Interface mutations in a minibinder against a Serratia ANR family regulator

A helical tryptophan lay at the centre of the binding site on the target, an ANR family transcriptional regulator from Serratia, with polar residues on one side and basic residues on the other. Variants of a 94-residue minibinder were compared in turn with the current lead, the best design up to that point. All structures and binding effects described here, however plausible, were predictions and not measurements.

Target sequence: MWKRAGEEKNDGGHWPELHVMSTPGERLRATLQQAAALERAGCFDDAANYWLAGLELARHGNEQHWCEVRALLCQKRSAEPRR

Starting binder: SNKEMAAGLRKELARLHAEALALLEKKAGEKSPERAARLRDTINTAHEAVASALNHAHKSGADETDDPDVQDFLELLAEDMRATFKTIKDRINQ

This is the structural model for those sequences.
């Protein structure tokens, strides 16, 4: 648990332990950002899994569509021969 | 507004797409034909993926609202688009 009273003294020390629960929107954002980063790195199997995880988190049709399109593109690219 | 953001992204996508193709044409003589063809396919696929998302938002009416969730999505799409084309340009320059 993170916490530091006021600010803490200059004695250094562990910050207050605050359990930060990410909101559903923050989890979606992080998931899609990771999926996109993996895709840019050429890690298409991992990227597809993250896009599909984003699909489960998405609450709107435009987000669902985006995740579906990117997951399919990643799955296609993971099956293609590489040079 | 979300409508204005989506329209701006369409313009920016067109610019990034054209810039990447122009850069590849400039550098094509430094690459094998196979590598140049793969880069061109990557550029066009990135363009089509972003365009598909923008077209879907338009057809669904999502970009006609000021829903904060739609705004968040458009911001994520913009971030991904810019990072993707930057990565593509870096690969073309390698």
């Amino acid at each position: 648990m993170w916490k530091r009273a006021g600010e803490e003294k200059n004695d250094g020390g562990h910050w207050p332990e605050l359990h930060v629960m990410s909101t559903p929107g923050e989890r979606l954002r992080a998931t899609l950002q990771q999926a996109a980063a993996l895709e840019r790195a050429g890690c298409f199997d991992d990227a597809a899994n993250y896009w599909l995880a984003g699909l489960e988190l998405a609450r709107h049709g435009n987000e669902q569509h985006w995740c579906e399109v990117r997951a399919l593109l990643c799955q296609k690219r993971s099956a293609e021969p590489r040079r | 507004s979300n409508k204005e953001m989506a329209a701006g992204l369409r313009k920016e996508l067109a610019r990034l797409h054209a810039e990447a193709l122009a850069l590849l044409e400039k550098k094509a003589g430094e690459k094998s034909p196979e590598r140049a063809a793969r880069l061109r396919d990557t550029i066009n696929t990135a363009h089509e993926a972003v365009a598909s998302a923008l077209n879907h938002a338009h057809k669904s009416g999502a970009d006609e609202t000021d829903d904060p969730d739609v705004q968040d999505f458009l911001e994520l799409l913009a971030e991904d688009m810019r990072a993707t084309f930057k990565t593509i340009k870096d690969r073309i320059n390698q």

The binder's second helix ran past target Leu73, Trp66 and His65. Its third helix set Phe73 and Leu77 against target Trp66, and paired Asp80 with target Arg40 and Arg70. All mutations were in the binder.

Against the starting design, the variant with leucine in place of His56 lost heavily on predicted affinity. The histidine, in the second helix, had rested against target Gly61, Asn62 and His65, whereas the variant could not be placed reliably. A purely hydrophobic side chain probably suited this polar patch poorly.

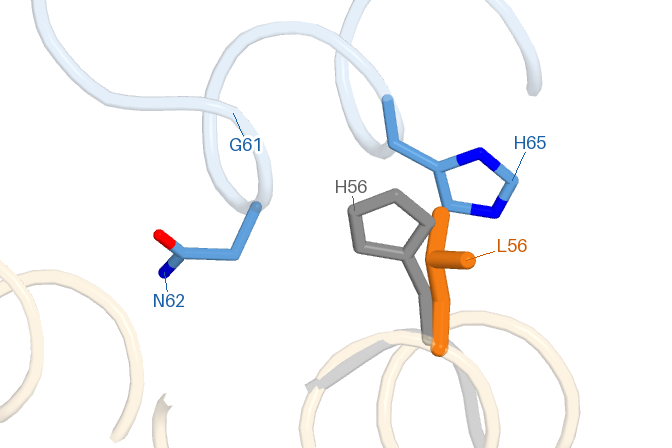
Leucine in place of His56, overlaid on the earlier pose near target Gly61, Asn62 and His65, with the old side chain gray, the new one orange and target residues blue. Throughout, dashed lines are the polar contacts of just the one model drawn; the text counts only contacts that most of the models share.

For aspartate in place of Thr45, the call was much better predicted binding. This second-helix position kept its packing against target Leu73 and gained a salt bridge to target Lys76. The complementary charge likely explained the gain, and the variant became the current lead.

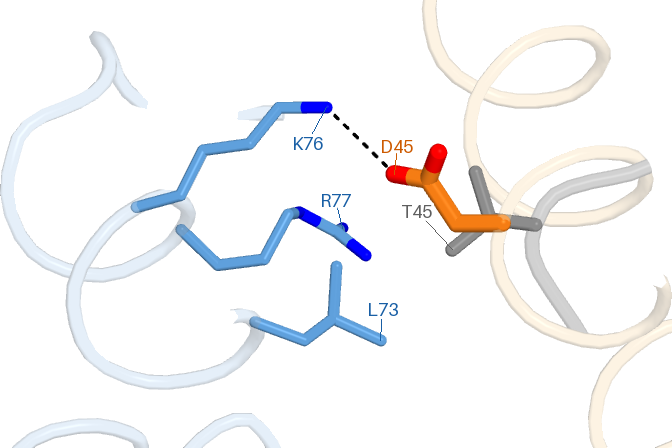
Aspartate in place of Thr45, with target Leu73, Lys76 and Arg77.

When phenylalanine was introduced in place of Ala49, predicted binding weakened sharply. The alanine had sat close to target Trp66 in the starting complex, and no dependable arrangement emerged for the variant. The second helix probably passed too near the target here to admit an aromatic ring, and alanine was kept.

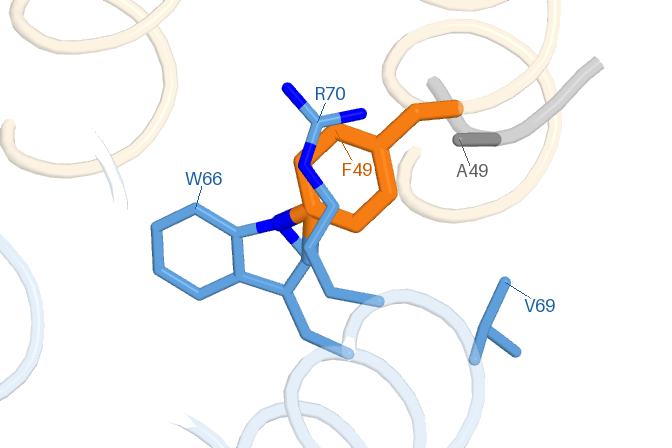
Phenylalanine in place of Ala49, with target Trp66, Val69 and Arg70.

Between the current lead and a variant with arginine in place of Val50, glutamate in place of Ala53 and asparagine in place of Arg91, neither was clearly the better predicted binder. Glu53 stayed against target Trp66 and hydrogen-bonded to target His65, while Arg50 reached Trp66 but brought positive charge near target Arg70. Asn91 gave up a hydrogen bond to the target backbone at Arg40, and binder Asp45 and Ser52 lost their polar partners. Gains and losses may have cancelled, and the lead was unchanged.

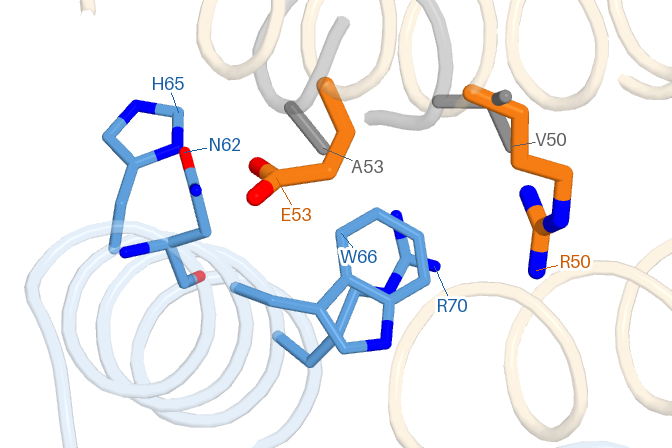
Glutamate in place of Ala53 and arginine in place of Val50, with target Asn62, His65, Trp66 and Arg70.

Against the current lead, the variant with methionine in place of Ser52, valine in place of Ala57 and glutamate in place of Thr84 won on predicted affinity. Met52 traded a hydrogen bond to target His65 for packing, and Val57 settled against target Asn62, which alanine had only grazed. On the third helix, where threonine had made little contact, Glu84 formed salt bridges to target Arg70 and Arg77, although it also approached target Glu39. This comparison alone could not divide the credit, and all three mutations were carried forward.

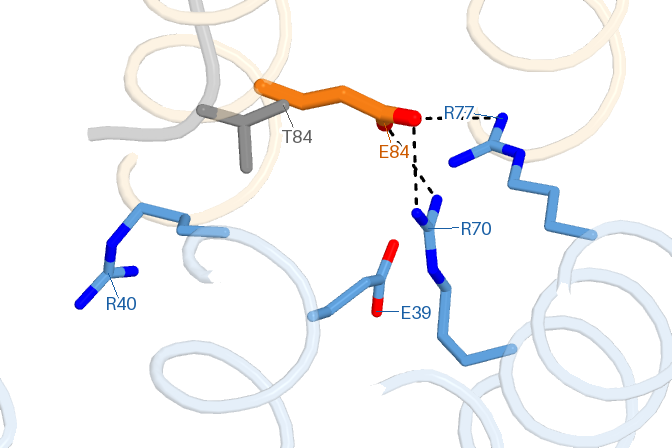
Glutamate in place of Thr84, with target Glu39, Arg40, Arg70 and Arg77.

For glycine in place of Phe73, glycine in place of Glu75 and glutamine in place of Glu79, the prediction was far weaker binding. The variant had no well-defined position on the target and was set aside. Phe73 had covered target Asn62, Glu63 and Trp66, while neither glutamate held a consistent contact in the lead. Loss of the ring was a plausible cause, though the flexible glycines could also have loosened the third helix.

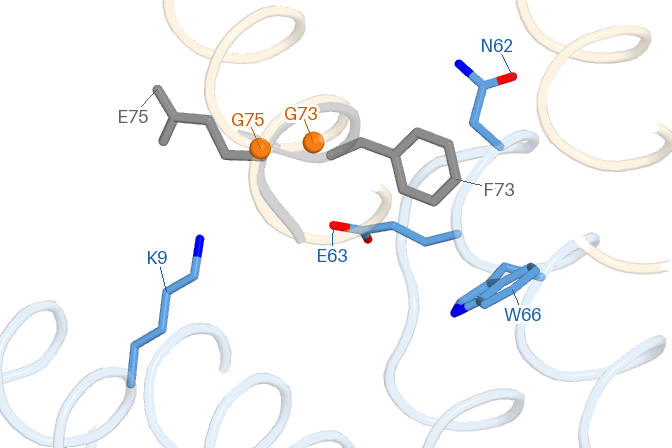
Glycine in place of both Phe73 and Glu75, overlaid on the earlier pose near target Asn62, Glu63 and Trp66.

With glutamate in place of His56, serine in place of Val57 and leucine in place of Asp80, modelled binding fell steeply. In the lead, His56 and Val57 had both leaned on target Asn62, His56 also hydrogen-bonding to it, and Asp80 had hydrogen-bonded to target Trp66. The variant's complex was too uncertain to show which change mattered, and none was kept.

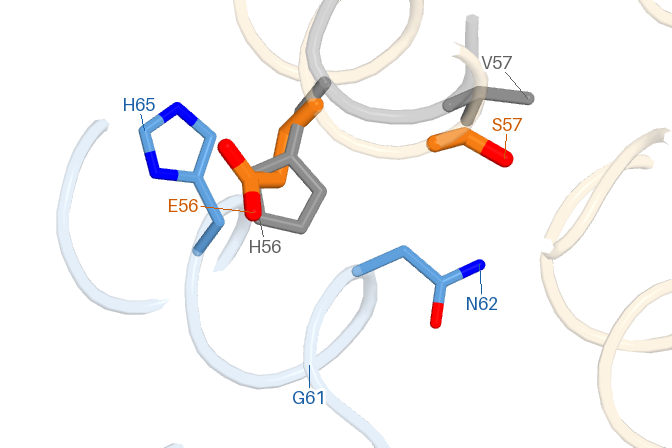
Glutamate in place of His56 and serine in place of Val57, with target Gly61, Asn62 and His65.

Of the current lead and a variant with lysine in place of Arg38, serine in place of Phe73 and methionine in place of Leu76, the lead was by far the better predicted binder. Arg38 had engaged target Arg82 and Arg83, and Leu76 had lain against target Arg29 and Leu32. The variant gave no trustworthy complex. Serine probably could not replace the ring against target Trp66, but its effect was not isolated.

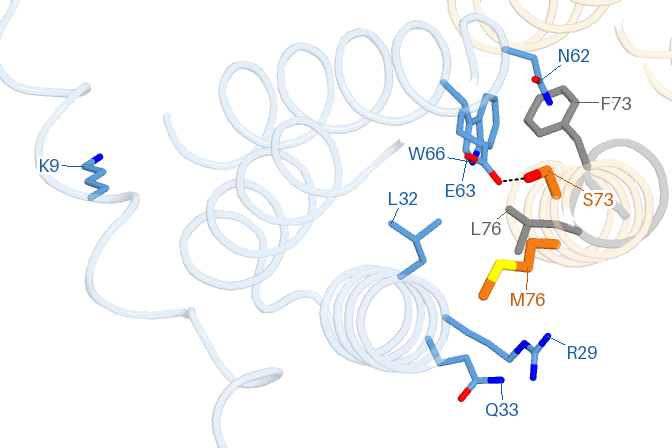
Serine in place of Phe73 and methionine in place of Leu76, with target Arg29, Leu32, Asn62, Glu63 and Trp66.

Against the current lead, the variant with serine in place of Met52 won on computed affinity and became the new lead. Packing against target His65 gave way to the original hydrogen bond, suggesting that a small hydroxyl suited the imidazole better than a long nonpolar chain. The earlier gain that included Met52 therefore probably came from Val57, Glu84 or both.

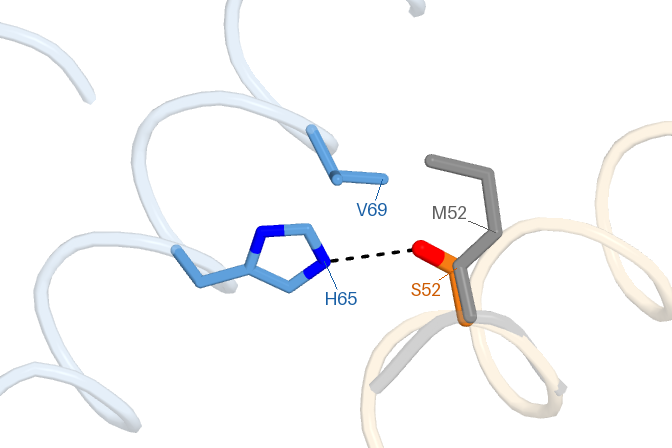
Serine in place of Met52, with target His65 and Val69.

For tyrosine in place of Asp45, valine in place of Ala49 and aspartate in place of Ala83, the call was much worse predicted binding. Tyr45 lay against target Leu73 and Arg77 and hydrogen-bonded to target Glu39, but the salt bridges from binder Asp45 and Asp41 to target Lys76 disappeared. Val49 pressed on target Trp66 and Arg70, while Asp83 only skimmed target Arg40, against which alanine had packed. Lost charge pairing or crowding may have outweighed the added contacts, and the lead stood.

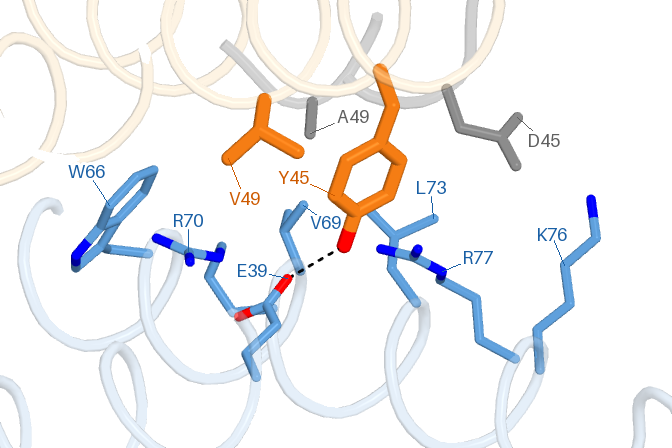
Tyrosine in place of Asp45 and valine in place of Ala49, with target Glu39, Trp66, Arg70, Leu73, Lys76 and Arg77.

When asparagine was introduced in place of His56, predicted binding stayed about the same. Asparagine preserved the hydrogen bond to target Asn62 and the packing against target His65, though not the contact with target Gly61. Taken with the leucine result, this suggested that neutral hydrogen bonding mattered more than the ring itself. The lead retained histidine.

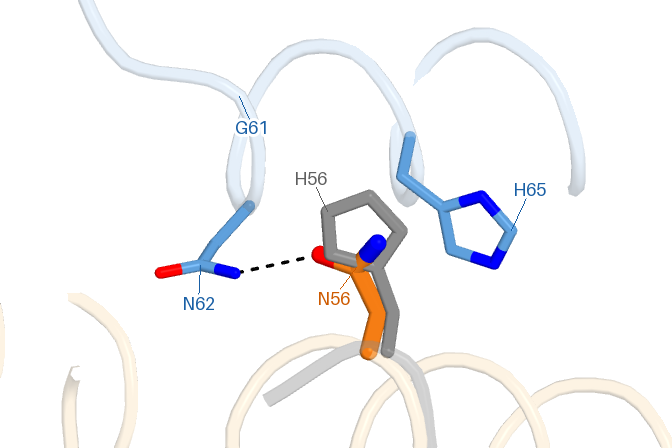
Asparagine in place of His56, with target Gly61, Asn62 and His65.

Between the current lead and a variant with lysine in place of Thr42 and aspartate in place of Ser52, the lead was predicted to bind far better. Lys42 put a positive charge beside target Arg77, which threonine had scarcely reached, and binder Asp41 lost its salt bridge to target Lys76. Asp52 still hydrogen-bonded to target His65. Repulsion at position 42 was a reasonable explanation, although a cost from the new carboxylate could not be excluded.

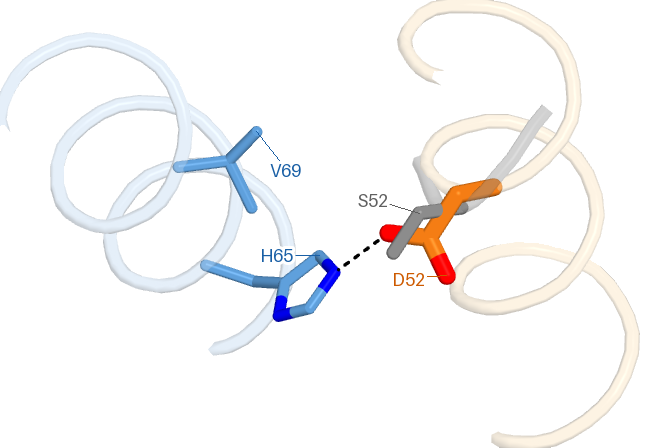
Aspartate in place of Ser52, with target His65 and Val69.

Against the current lead, the variant with isoleucine in place of Val57 roughly tied on predicted affinity. Both branched side chains rested on target Asn62, so the extra carbon apparently added little. Valine remained.

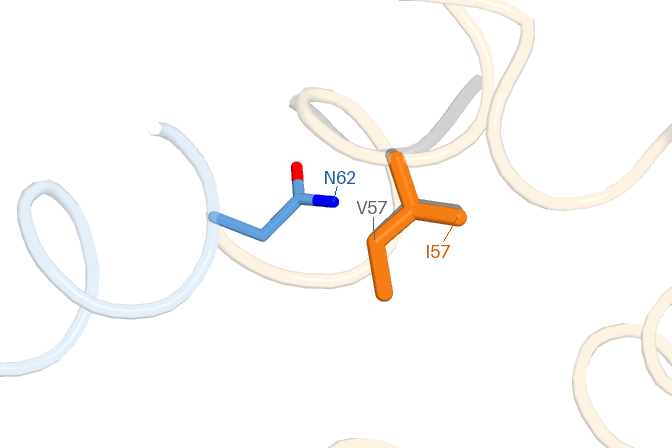
Isoleucine in place of Val57, with target Asn62.

For proline in place of Ala49, glutamate in place of Ser52 and tyrosine in place of Phe73, the computed verdict was far weaker binding. No reliable complex was obtained, and the variant was dropped. Proline could have distorted the second helix, glutamate might have been too long for serine's hydrogen bond to target His65, and the tyrosine hydroxyl might have fitted poorly near target Glu63 and Trp66. These possibilities could not be separated.

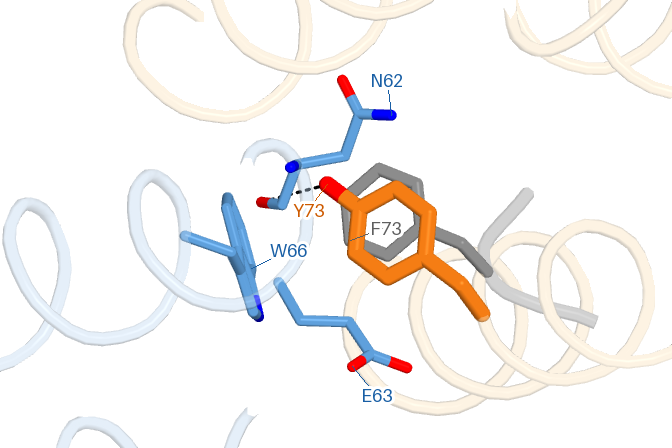
Tyrosine in place of Phe73, with target Asn62, Glu63 and Trp66.

When threonine was introduced in place of Glu84, predicted binding weakened. Threonine only brushed target Arg40 and Arg70, and the glutamate's salt bridge to Arg70 was lost, as was that from binder Asp41 to target Lys76. Binder Asp80 paired with Arg70 instead, but apparently did not compensate in this background. The lead kept glutamate.

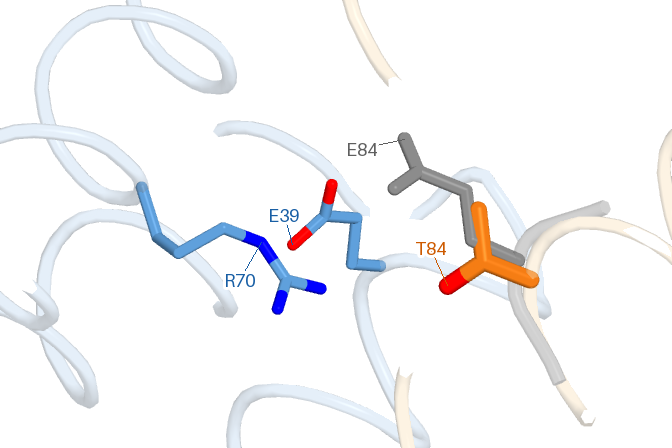
Threonine in place of Glu84, with target Glu39 and Arg70.

Of the current lead and a variant with serine in place of Asp69 and proline in place of Phe73, the lead was much the stronger predicted binder. Asp69 had hydrogen-bonded to target His60, near the patch occupied by Phe73, and the variant's placement was unresolved. Proline removed the aromatic surface and may have bent the third helix, although the serine could also have contributed.

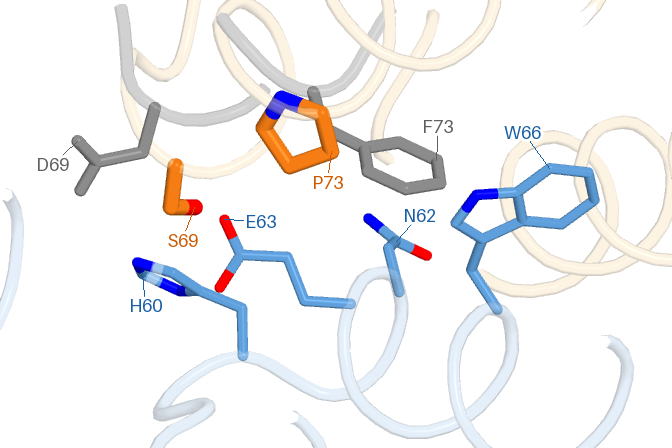
Proline in place of Phe73 and serine in place of Asp69, overlaid on the earlier pose near target His60, Asn62, Glu63 and Trp66.

With arginine in place of Ala53 and alanine in place of Asp69, expected binding dropped greatly. The variant found no convincing fit and was not kept. Ala53 had nestled against target Trp66, and alanine at position 69 could not reproduce the hydrogen bond to target His60. Because glutamate at position 53 had been tolerated in another combination, size alone seemed an incomplete explanation. Arginine's positive charge or the missing hydrogen bond may have mattered.

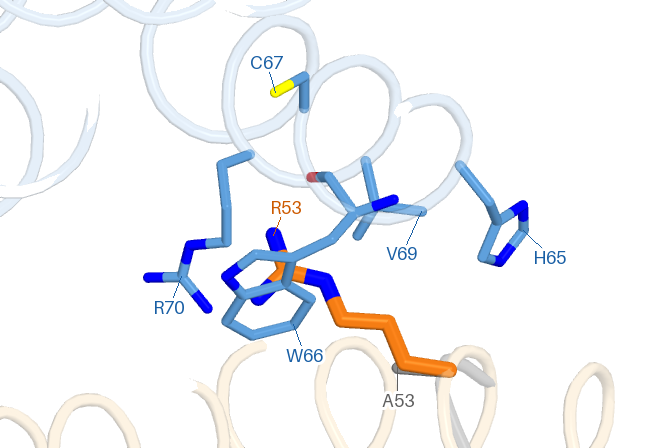
Arginine in place of Ala53, overlaid on the earlier pose near target His65, Trp66, Val69 and Arg70.

Against the current lead, the variant with phenylalanine in place of Ala46 and threonine in place of Glu84 won on predicted affinity and was adopted. Where alanine had made no lasting contact, Phe46 reached from the second helix to target Arg70. Thr84 gave up the salt bridge to Arg70 but packed against and hydrogen-bonded to target Arg40, and binder Asp80 paired with both arginines. Since the threonine alone had been unfavorable, the gain pointed to Phe46, whose flat ring plausibly complemented the long arginine side chain.

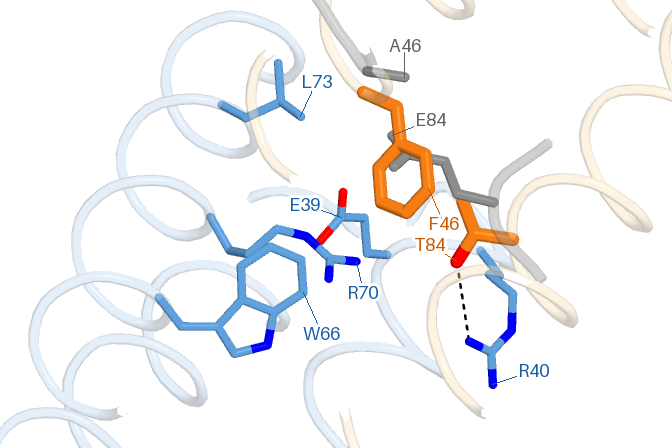
Threonine in place of Glu84 and phenylalanine in place of Ala46, with target Glu39, Arg40, Trp66, Arg70 and Leu73.

This variant was the best overall. It differed from the start by Asp45, Phe46 and Val57, had a confidently modelled interface and was predicted to bind far better than the starting design.

Final binder: SNKEMAAGLRKELARLHAEALALLEKKAGEKSPERAARLRDTINDFHEAVASALNHVHKSGADETDDPDVQDFLELLAEDMRATFKTIKDRINQ

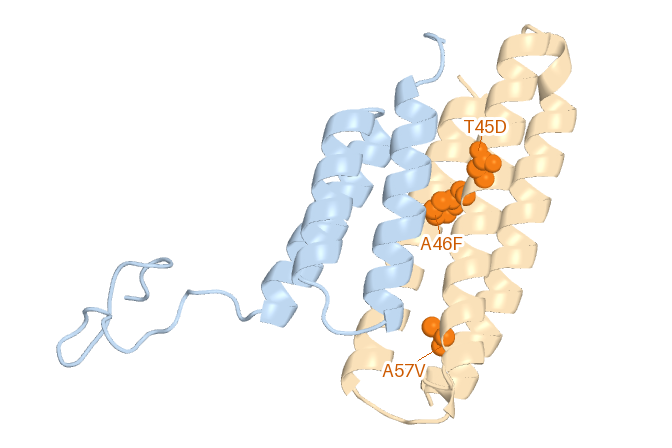
The whole final complex, with the target pale blue, the binder pale orange and side chains that differ from the start as orange spheres.

The predictions favored a binder that surrounded target Trp66 with nonpolar side chains, namely Val50, Ala53, Phe73 and Leu77, while keeping position 49 small. At the polar patch around target Asn62 and His65, they favored serine at binder position 52 and histidine or asparagine at 56, with valine and isoleucine about equal at 57. On the basic side, they favored aspartate at 45 for target Lys76 and phenylalanine at 46 for target Arg70, alongside binder Asp80 between target Arg40 and Arg70. Glutamate was preferred to threonine at 84 when position 46 was alanine, but was not tried with Phe46.

The clearest things to avoid were a bulky ring at binder position 49 and leucine at 56. Replacement of Phe73, prolines in the interface helices and a positive charge at 42 near target Arg77 also accompanied large predicted losses, though each was seen only together with other mutations.